# Designing a nanobody against ribonuclease VapC, edit by edit

The target is ribonuclease VapC from Verrucomicrobiae.

Target sequence: MPATGNVLLDTTIVIAHFRNDPALDSKLAQAATLYLPWAVLGELYYGAYKSDHRAKTLRQVRIFLNAVVLLTPSEITAELYGQIKSTLAVAGTPIPENDIWIAALAREHRLPLATRDDHFTIVTGLTVLKW

Starting nanobody, numbered like the target in plain sequence order: QVQLQESGGGLVQAGGSLRLSCAASGNTEDTISTGWYRQAPGKEREFVASIGLFRRTEYADSVKGRFTISRDNAKNTVYLQMNSLKPEDTAVYYCAVKALDEENPRRKVDYWGQGTQVTVSS

Computed backbone of the complex, before any changes:
């Protein structure tokens, strides 16, 4: 199967994968490169540290990190964050802070964002893949 | 700790096929990838093929199109199907697993099998 291109993942997709959702196996396998926002990694570690199975969940996160490219914020990310947040505030449609950072990275790197979260549908300039 | 047992090696005529197996046992939960390496007499060990997360595969240029790596999760076994074998494929083939270190999971460690001989006659 040829690769389908580069994809940025949000937390909802990674959690569904950890829960063995079969809808994701082929999609994750077909992507050329999987990217992970730094903010998403933070959410995954938070989930691991609060889990009844901390050590196992930490290992899941660390194993998964070996299959992805981690994206960290830059000055460009910060400017896009400000633009996106301002546009959403003017429209009266705020979204969670981490979602704004995720959207900024997706736009900066021109990556489609794979998610099950409806918050991203109102962000302009973003290609959203509902996996 | 991961223990690896290779099998399936042997003597085969050029143009023939063999399938190598690598059965993994022990603490396999932290496995990142499983691969095959080979070493001919007097040469350095070289990469052949690997299979990682989401069944993503890599192959050395010298074996692309001829060798196929696959994994059976139920049996904790990785296979190397070797077709169109050439005398230059003659080597000891080693299975290797890259995994998180049990004591420090920020680090990665490699586990190696004992090797299986593949001999391709002309």
């Amino acid at each position: 199967m040829p690769a389908t291109g580069n994809v940025l993942l949000d937390t909802t997709i990674v959690i569904a994968h950890f829960r063995n959702d079969p809808a994701l196996d082929s999609k994750l396998a077909q992507a050329a490169t999987l990217y992970l926002p730094w903010a998403v990694l933070g959410e995954l570690y938070y989930g691991a540290y609060k889990s009844d199975h901390r050590a196992k969940t930490l290992r899941q996160v660390r194993i998964f990190l070996n299959a992805v490219v981690l994206l960290t914020p830059s000055e460009i990310t910060a400017e896009l964050y400000g633009q996106i947040k301002s546009t959403l505030a003017v429209a009266g449609t705020p979204i969670p802070e981490n979602d704004i950072w995720i959207a900024a990275l997706a736009r900066e790197h021109r990556l489609p964002l794979a998610t099950r979260d409806d918050h991203f549908t109102i962000v302009t300039g973003l290609t959203v893949l509902k996996w | 700790q991961v223990q690896l047992q290779e099998s399936g090696g042997g003597l085969v005529q050029a143009g023939g096929s063999l399938r190598l197996s690598c059965a993994a046992s022990g603490n396999t939960e932290d496995t990142i990838s499983t691969g095959w390496y080979r070493q001919a007499p007097g040469k350095e060990r070289e990469f052949v093929a690997s299979i990682g997360l989401f069944r993503r595969t890599e192959y050395a240029d010298s074996v692309k199109g001829r060798f196929t790596i696959s994994r059976d999760n139920a049996k904790n076994t990785v296979y190397l199907q070797m077709n169109s074998l050439k005398p230059e494929d003659t080597a000891v083939y080693y299975c290797a697993v890259k995994a998180l270190d049990e004591e420090n999971p920020r680090r990665k460690v490699d586990y190696w099998g004992q090797g299986t001989q593949v001999t391709v006659s002309s």

Nothing here was measured in a lab: the structures come from a prediction model, and so does the score of the interface by which each edit is judged.

## 1. L100Y

L100 sits in the binder's CDR3. What happens when this nonpolar side chain becomes a larger aromatic one with a hydroxyl?

Result: L100Y scores far below the starting design, which stays the running best. L100 packs against R59, R62 and I63 on a target helix. With Y100, the model no longer places the binder with confidence, so there are no new contacts to read. Tyrosine's extra bulk and polar hydroxyl may suit this spot poorly.

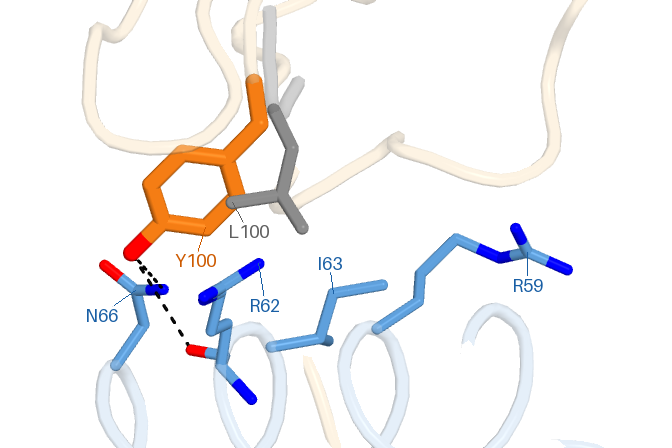
Close-up of L100Y, with the old side chain in gray, the new one in orange and target residues R59, R62, I63 and N66 in blue. Each close-up shows one of several predicted models, with close polar atoms joined by dashes; the text follows the consensus of the predictions, so the two can differ.

## 2. I32F/L100Y

Does Y100 fare differently when I32, in CDR1, also becomes aromatic?

Result: The double variant is computed to be strongly unfavorable, and the starting design remains the running best. I32 rests on the target's N66 before the change, while L100 covers R59, R62 and I63. Neither new side chain has a reliable position. Since L100Y alone does similar damage, this pair says little about I32F itself.

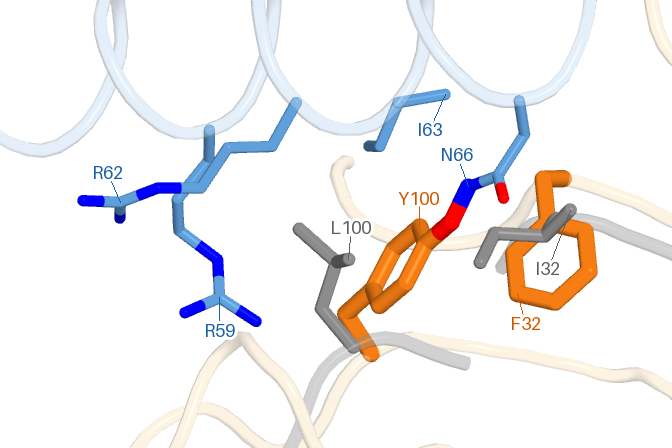
Close-up of I32F and L100Y, with target residues R59, R62, I63 and N66 drawn.

## 3. F54Y/R56V

Two CDR2 residues change here. Can F54 take on a hydroxyl while R56 gives up its charge for a short nonpolar side chain?

Result: By the model, this variant is much less likely to bind, and the starting design is kept. F54 lies among the target's H17, L28, A29, L34, F64 and A67. R56 packs on L34, and its side chain hydrogen-bonds to the backbone of L28 and A31. The modelled placement is now too uncertain to show what replaces these contacts. Valine's side chain cannot form hydrogen bonds, which may be part of the cost, but the pair does not separate the two edits.

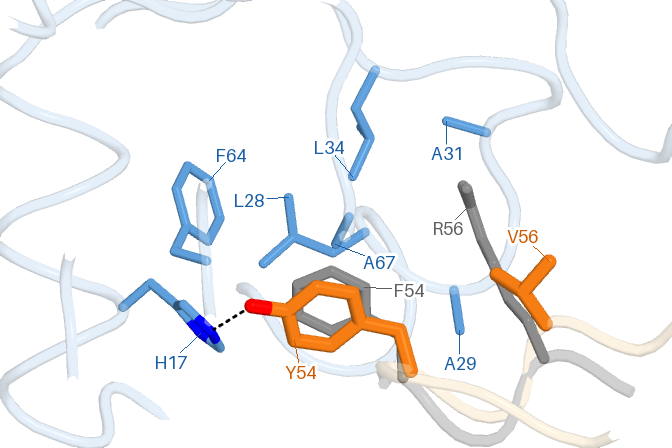
Close-up of F54Y and R56V, with target residues H17, L28, A29, A31, L34, F64 and A67 drawn.

## 4. D30S/F54I

What if D30, in CDR1, loses its negative charge and F54 becomes a smaller, non-aromatic residue?

Result: D30S/F54I is inferior by the score, so the running best is still the starting design. D30 forms a salt bridge with the target's R59; S30 has only marginal contact with R59 and I63. F54 touches six target residues, whereas I54 keeps only L28. Elsewhere, R56 gains a hydrogen bond to the backbone of A32, and P105 packs on R62. The lost contacts may outweigh these gains, though the share due to each edit is unknown.

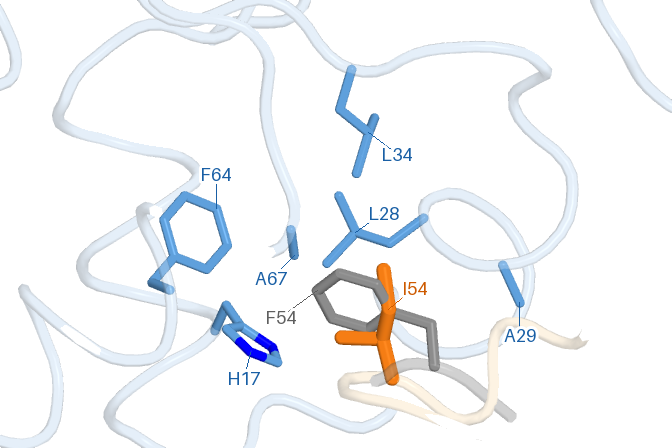
Close-up of F54I, with target residues H17, L28, A29, L34, F64 and A67 drawn.

## 5. D30K/F54L

Now the charge at position 30 is reversed, and F54 becomes leucine. How does the interface respond?

Result: The pair is predicted to destabilize the complex, and the starting design carries on. K30 still lies against the target's R59, but the salt bridge is gone. L54 keeps H17, L28, F64 and A67 while losing A29 and L34. L53 gains N66, R56 gains a hydrogen bond to the backbone of A32, and L100 loses R59. Lysine and arginine are both positively charged, so repulsion is a likely contributor.

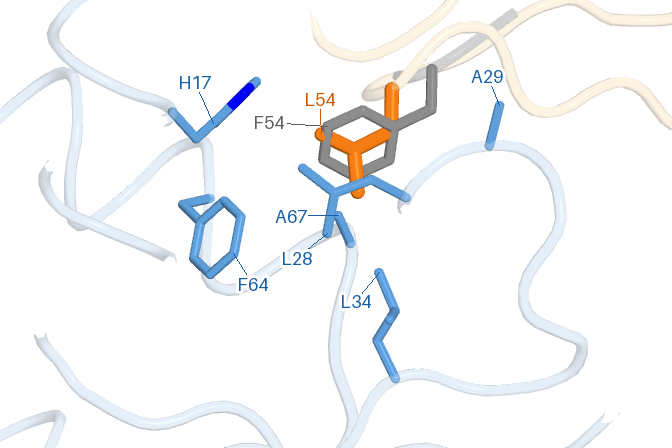
Close-up of F54L, with target residues H17, L28, A29, L34, F64 and A67 drawn.

## 6. R56T/L100V

Can shorter side chains do the work of R56 in CDR2 and L100 in CDR3?

Result: R56T/L100V scores far below the running best, which is unchanged. R56 reaches the backbone of the target's L28 and A31 and packs on L34; L100 covers R59, R62 and I63. The model loses its confident placement, leaving no contacts for T56 or V100. Both replacements are smaller and may fall short of what the originals reach, but their effects cannot be told apart.

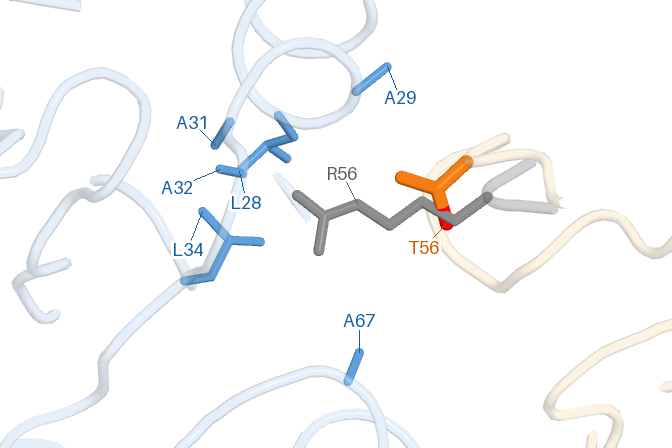
Close-up of R56T, with target residues L28, A29, A31, A32, L34 and A67 drawn.

## 7. F54Y/K108H

F54Y returns, this time beside K108H in CDR3. Does tyrosine do better in this company?

Result: This variant is computed to be unfavorable, and the starting design is retained. Y54 keeps all six of F54's packing partners and adds a hydrogen bond to the target's H17. H108 preserves K108's hydrogen bond to N66. The only listed loss is L100's contact with R59. That is a thin explanation, so the contacts leave most of the result unaccounted for.

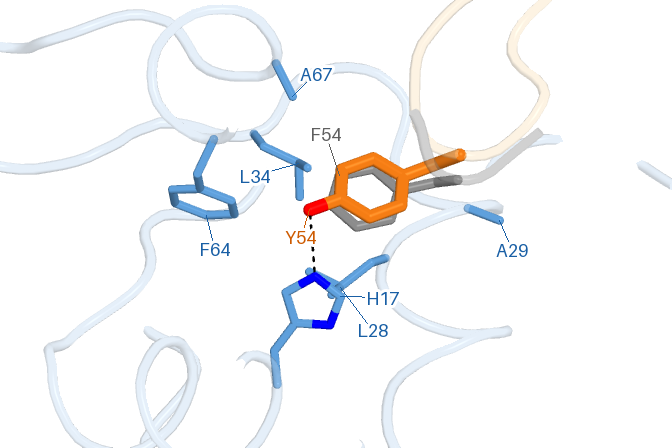
Close-up of F54Y, with target residues H17, L28, A29, L34, F64 and A67 drawn.

## 8. D30N/F54W

What follows when D30 becomes neutral but stays polar, and F54 becomes a larger aromatic residue?

Result: D30N/F54W is superior by the score and becomes the running best. N30 gives up the salt bridge and has only slight contact with the target's R59 and I63. W54 retains F54's packing and adds a hydrogen bond to H17. E29 now packs on R59, P105 packs on R62, and R56 gains a hydrogen bond to the backbone of A32 while losing its packing on L34. The new contacts may offset the missing salt bridge; the pair cannot show which edit helps.

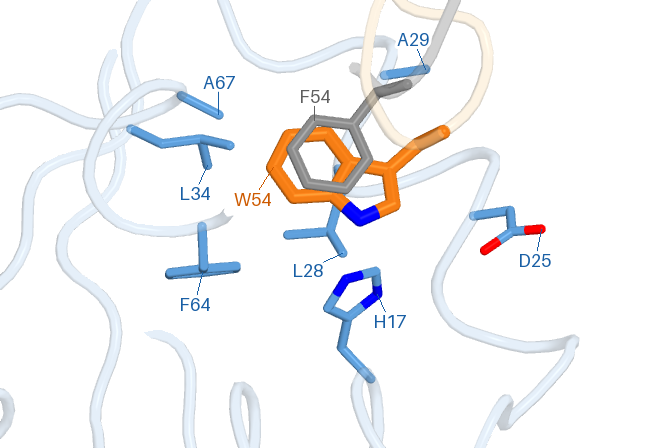
Close-up of F54W, with target residues H17, D25, L28, A29, L34, F64 and A67 drawn.

## 9. L100T/P105M

Both edits are in CDR3. Can a small polar residue at 100 work alongside a longer, flexible one at 105?

Result: The change is predicted to destabilize the complex strongly, so D30N/F54W remains the running best. L100's packing on the target's R59, R62 and I63 shrinks to faint contact with I63 and N66. M105 extends P105's contact with R62 to L58 and R59, and R106 also packs on R62. Threonine is smaller and more polar than leucine, a plausible reason for the weaker hold at 100, although P105M is not tested separately.

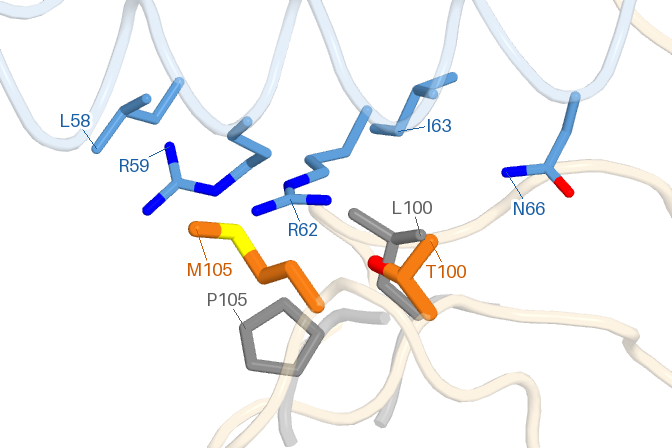
Close-up of L100T and P105M, with target residues L58, R59, R62, I63 and N66 drawn.

## 10. N30D/T31V

Does restoring the negative charge at 30 help when its CDR1 neighbor T31 becomes nonpolar?

Result: By the model, this variant is less likely to bind than the running best, which stays in place. D30 recovers its salt bridge with the target's R59, while V31, like T31, barely meets I63. The recovered salt bridge is evidently not enough in this pairing, and the contacts do not reveal why.

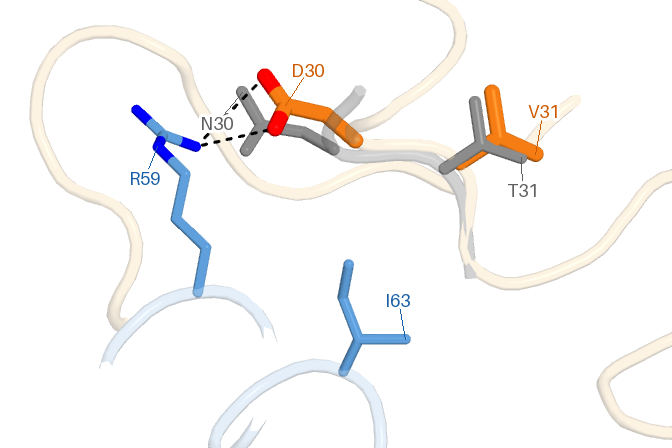
Close-up of N30D and T31V, with target residues R59 and I63 drawn.

## 11. L53I/K108S

What happens when L53 in CDR2 is swapped for its isomer, and K108 in CDR3 for a small neutral residue?

Result: L53I/K108S scores above the running best and replaces it, joining D30N and F54W. I53 keeps the target's I63, F64 and A67. S108 has no lasting contact, so K108's hydrogen bond to N66 disappears, as does W54's to H17. I32 gains packing on I63, a nonpolar match that may help, but the contacts alone do not settle the matter.

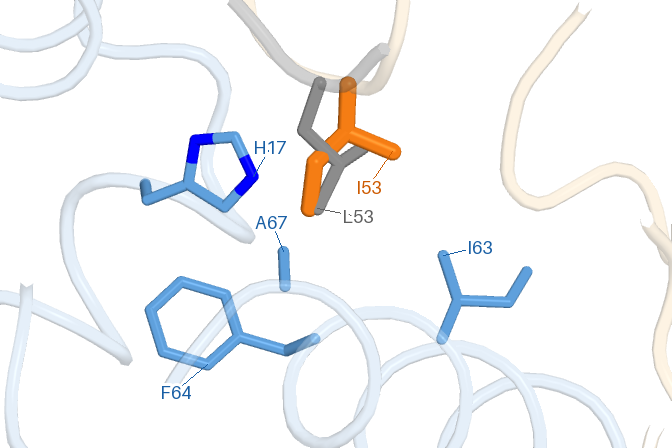
Close-up of L53I, with target residues H17, I63, F64 and A67 drawn.

## 12. I32L/W54F

Can I32 become its isomer while W54 returns to the smaller phenylalanine?

Result: This combination is inferior by the score, and the running best holds. L32 keeps I32's contacts with the target's I63 and N66. F54 retains H17, L28, L34, F64 and A67 but loses W54's contacts with D25 and A29. I53 trades F64 for N66, and L100 loses R59. Reduced packing may contribute, without showing which edit is responsible.

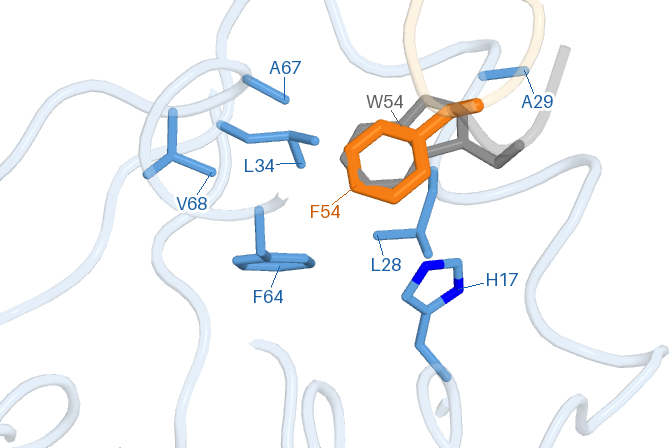
Close-up of W54F, with target residues H17, L28, A29, L34, F64, A67 and V68 drawn.

## 13. I32W

With I32 changed alone, does a large aromatic side chain suit this CDR1 position?

Result: I32W is computed to be unfavorable, leaving the running best as it was. W32 packs on the target's I63 and N66, exactly as I32 does. The contact list therefore offers no explanation; tryptophan's extra bulk is one possible cause.

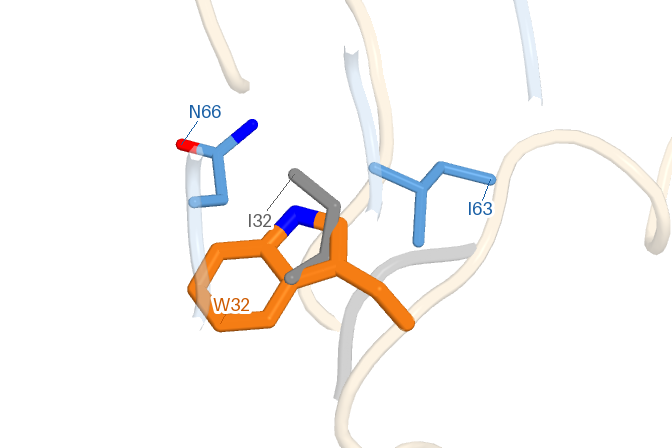
Close-up of I32W, with target residues I63 and N66 drawn.

## 14. W54Y/L100I

How does the interface take tyrosine at 54 together with isoleucine at 100?

Result: The pair scores far below the running best, which is kept. W54 packs on the target's H17, D25, L28, A29, L34, F64 and A67, and L100 on R59, R62 and I63. After the edits, neither side chain can be placed reliably. Isoleucine is as nonpolar as leucine but differently branched, so shape may matter at 100; the pair leaves that open.

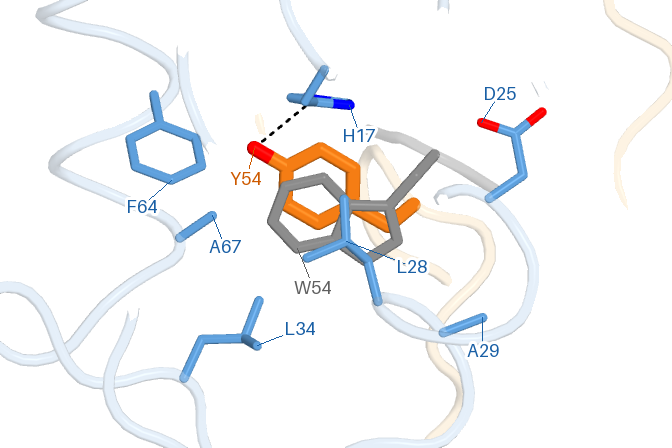
Close-up of W54Y, with target residues H17, D25, L28, A29, L34, F64 and A67 drawn.

## 15. W54A

What if W54 is cut back to a single methyl group, with nothing else changed?

Result: W54A is predicted to stabilize the complex and becomes the new running best. A54 touches only the target's L28, giving up six other contacts, and I53 loses I63. In return, R56 packs on L28 and L34. The smaller residue may leave room for R56 to settle there, but contact losses this broad do not by themselves explain a gain.

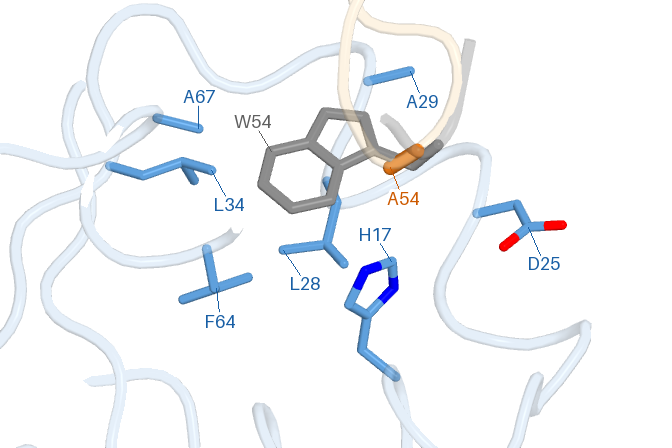
Close-up of W54A, with target residues H17, D25, L28, A29, L34, F64 and A67 drawn.

## The final design

The overall best carries D30N, L53I, F54A and K108S relative to the starting design, and scores far above it.

Final nanobody: QVQLQESGGGLVQAGGSLRLSCAASGNTENTISTGWYRQAPGKEREFVASIGIARRTEYADSVKGRFTISRDNAKNTVYLQMNSLKPEDTAVYYCAVKALDEENPRRSVDYWGQGTQVTVSS

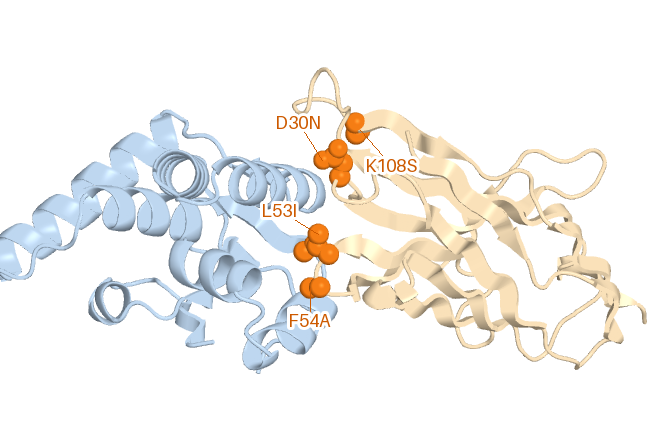
The whole final complex, with the target in pale blue, the binder in pale orange and the side chains that differ from the start as orange spheres.

## What this target wants from a binder

The predictions favor leucine at binder position 100, where it packs on the target's R59, R62 and I63. Tyrosine fails there alone; valine, isoleucine and threonine appear only in pairs that fare far worse.

Keep R56 as well. Its long side chain hydrogen-bonds to the backbone of L28, A31 and A32 and packs on L28, A29 and L34. Valine and threonine both accompany large losses, though never as lone edits.

At 54, small alanine is favored over tryptophan in a direct test. Tyrosine is best avoided, since all three pairs containing it do worse. More contact at this position does not guarantee a better score.

Isoleucine suits 32, facing I63 and N66, and tryptophan is worse there by itself. Isoleucine also works at 53, against F64 and A67, although it arrives together with K108S. That pair's gain suggests the hydrogen bond from K108 to N66 is dispensable.

Near R59, neutral N30 belongs to the best design, with E29 packing on that arginine. A positive charge at 30 looks unwise, and a salt bridge from D30 is no assurance of improvement. P105, resting on R62, is a reasonable residue to keep, but its own contribution remains untested.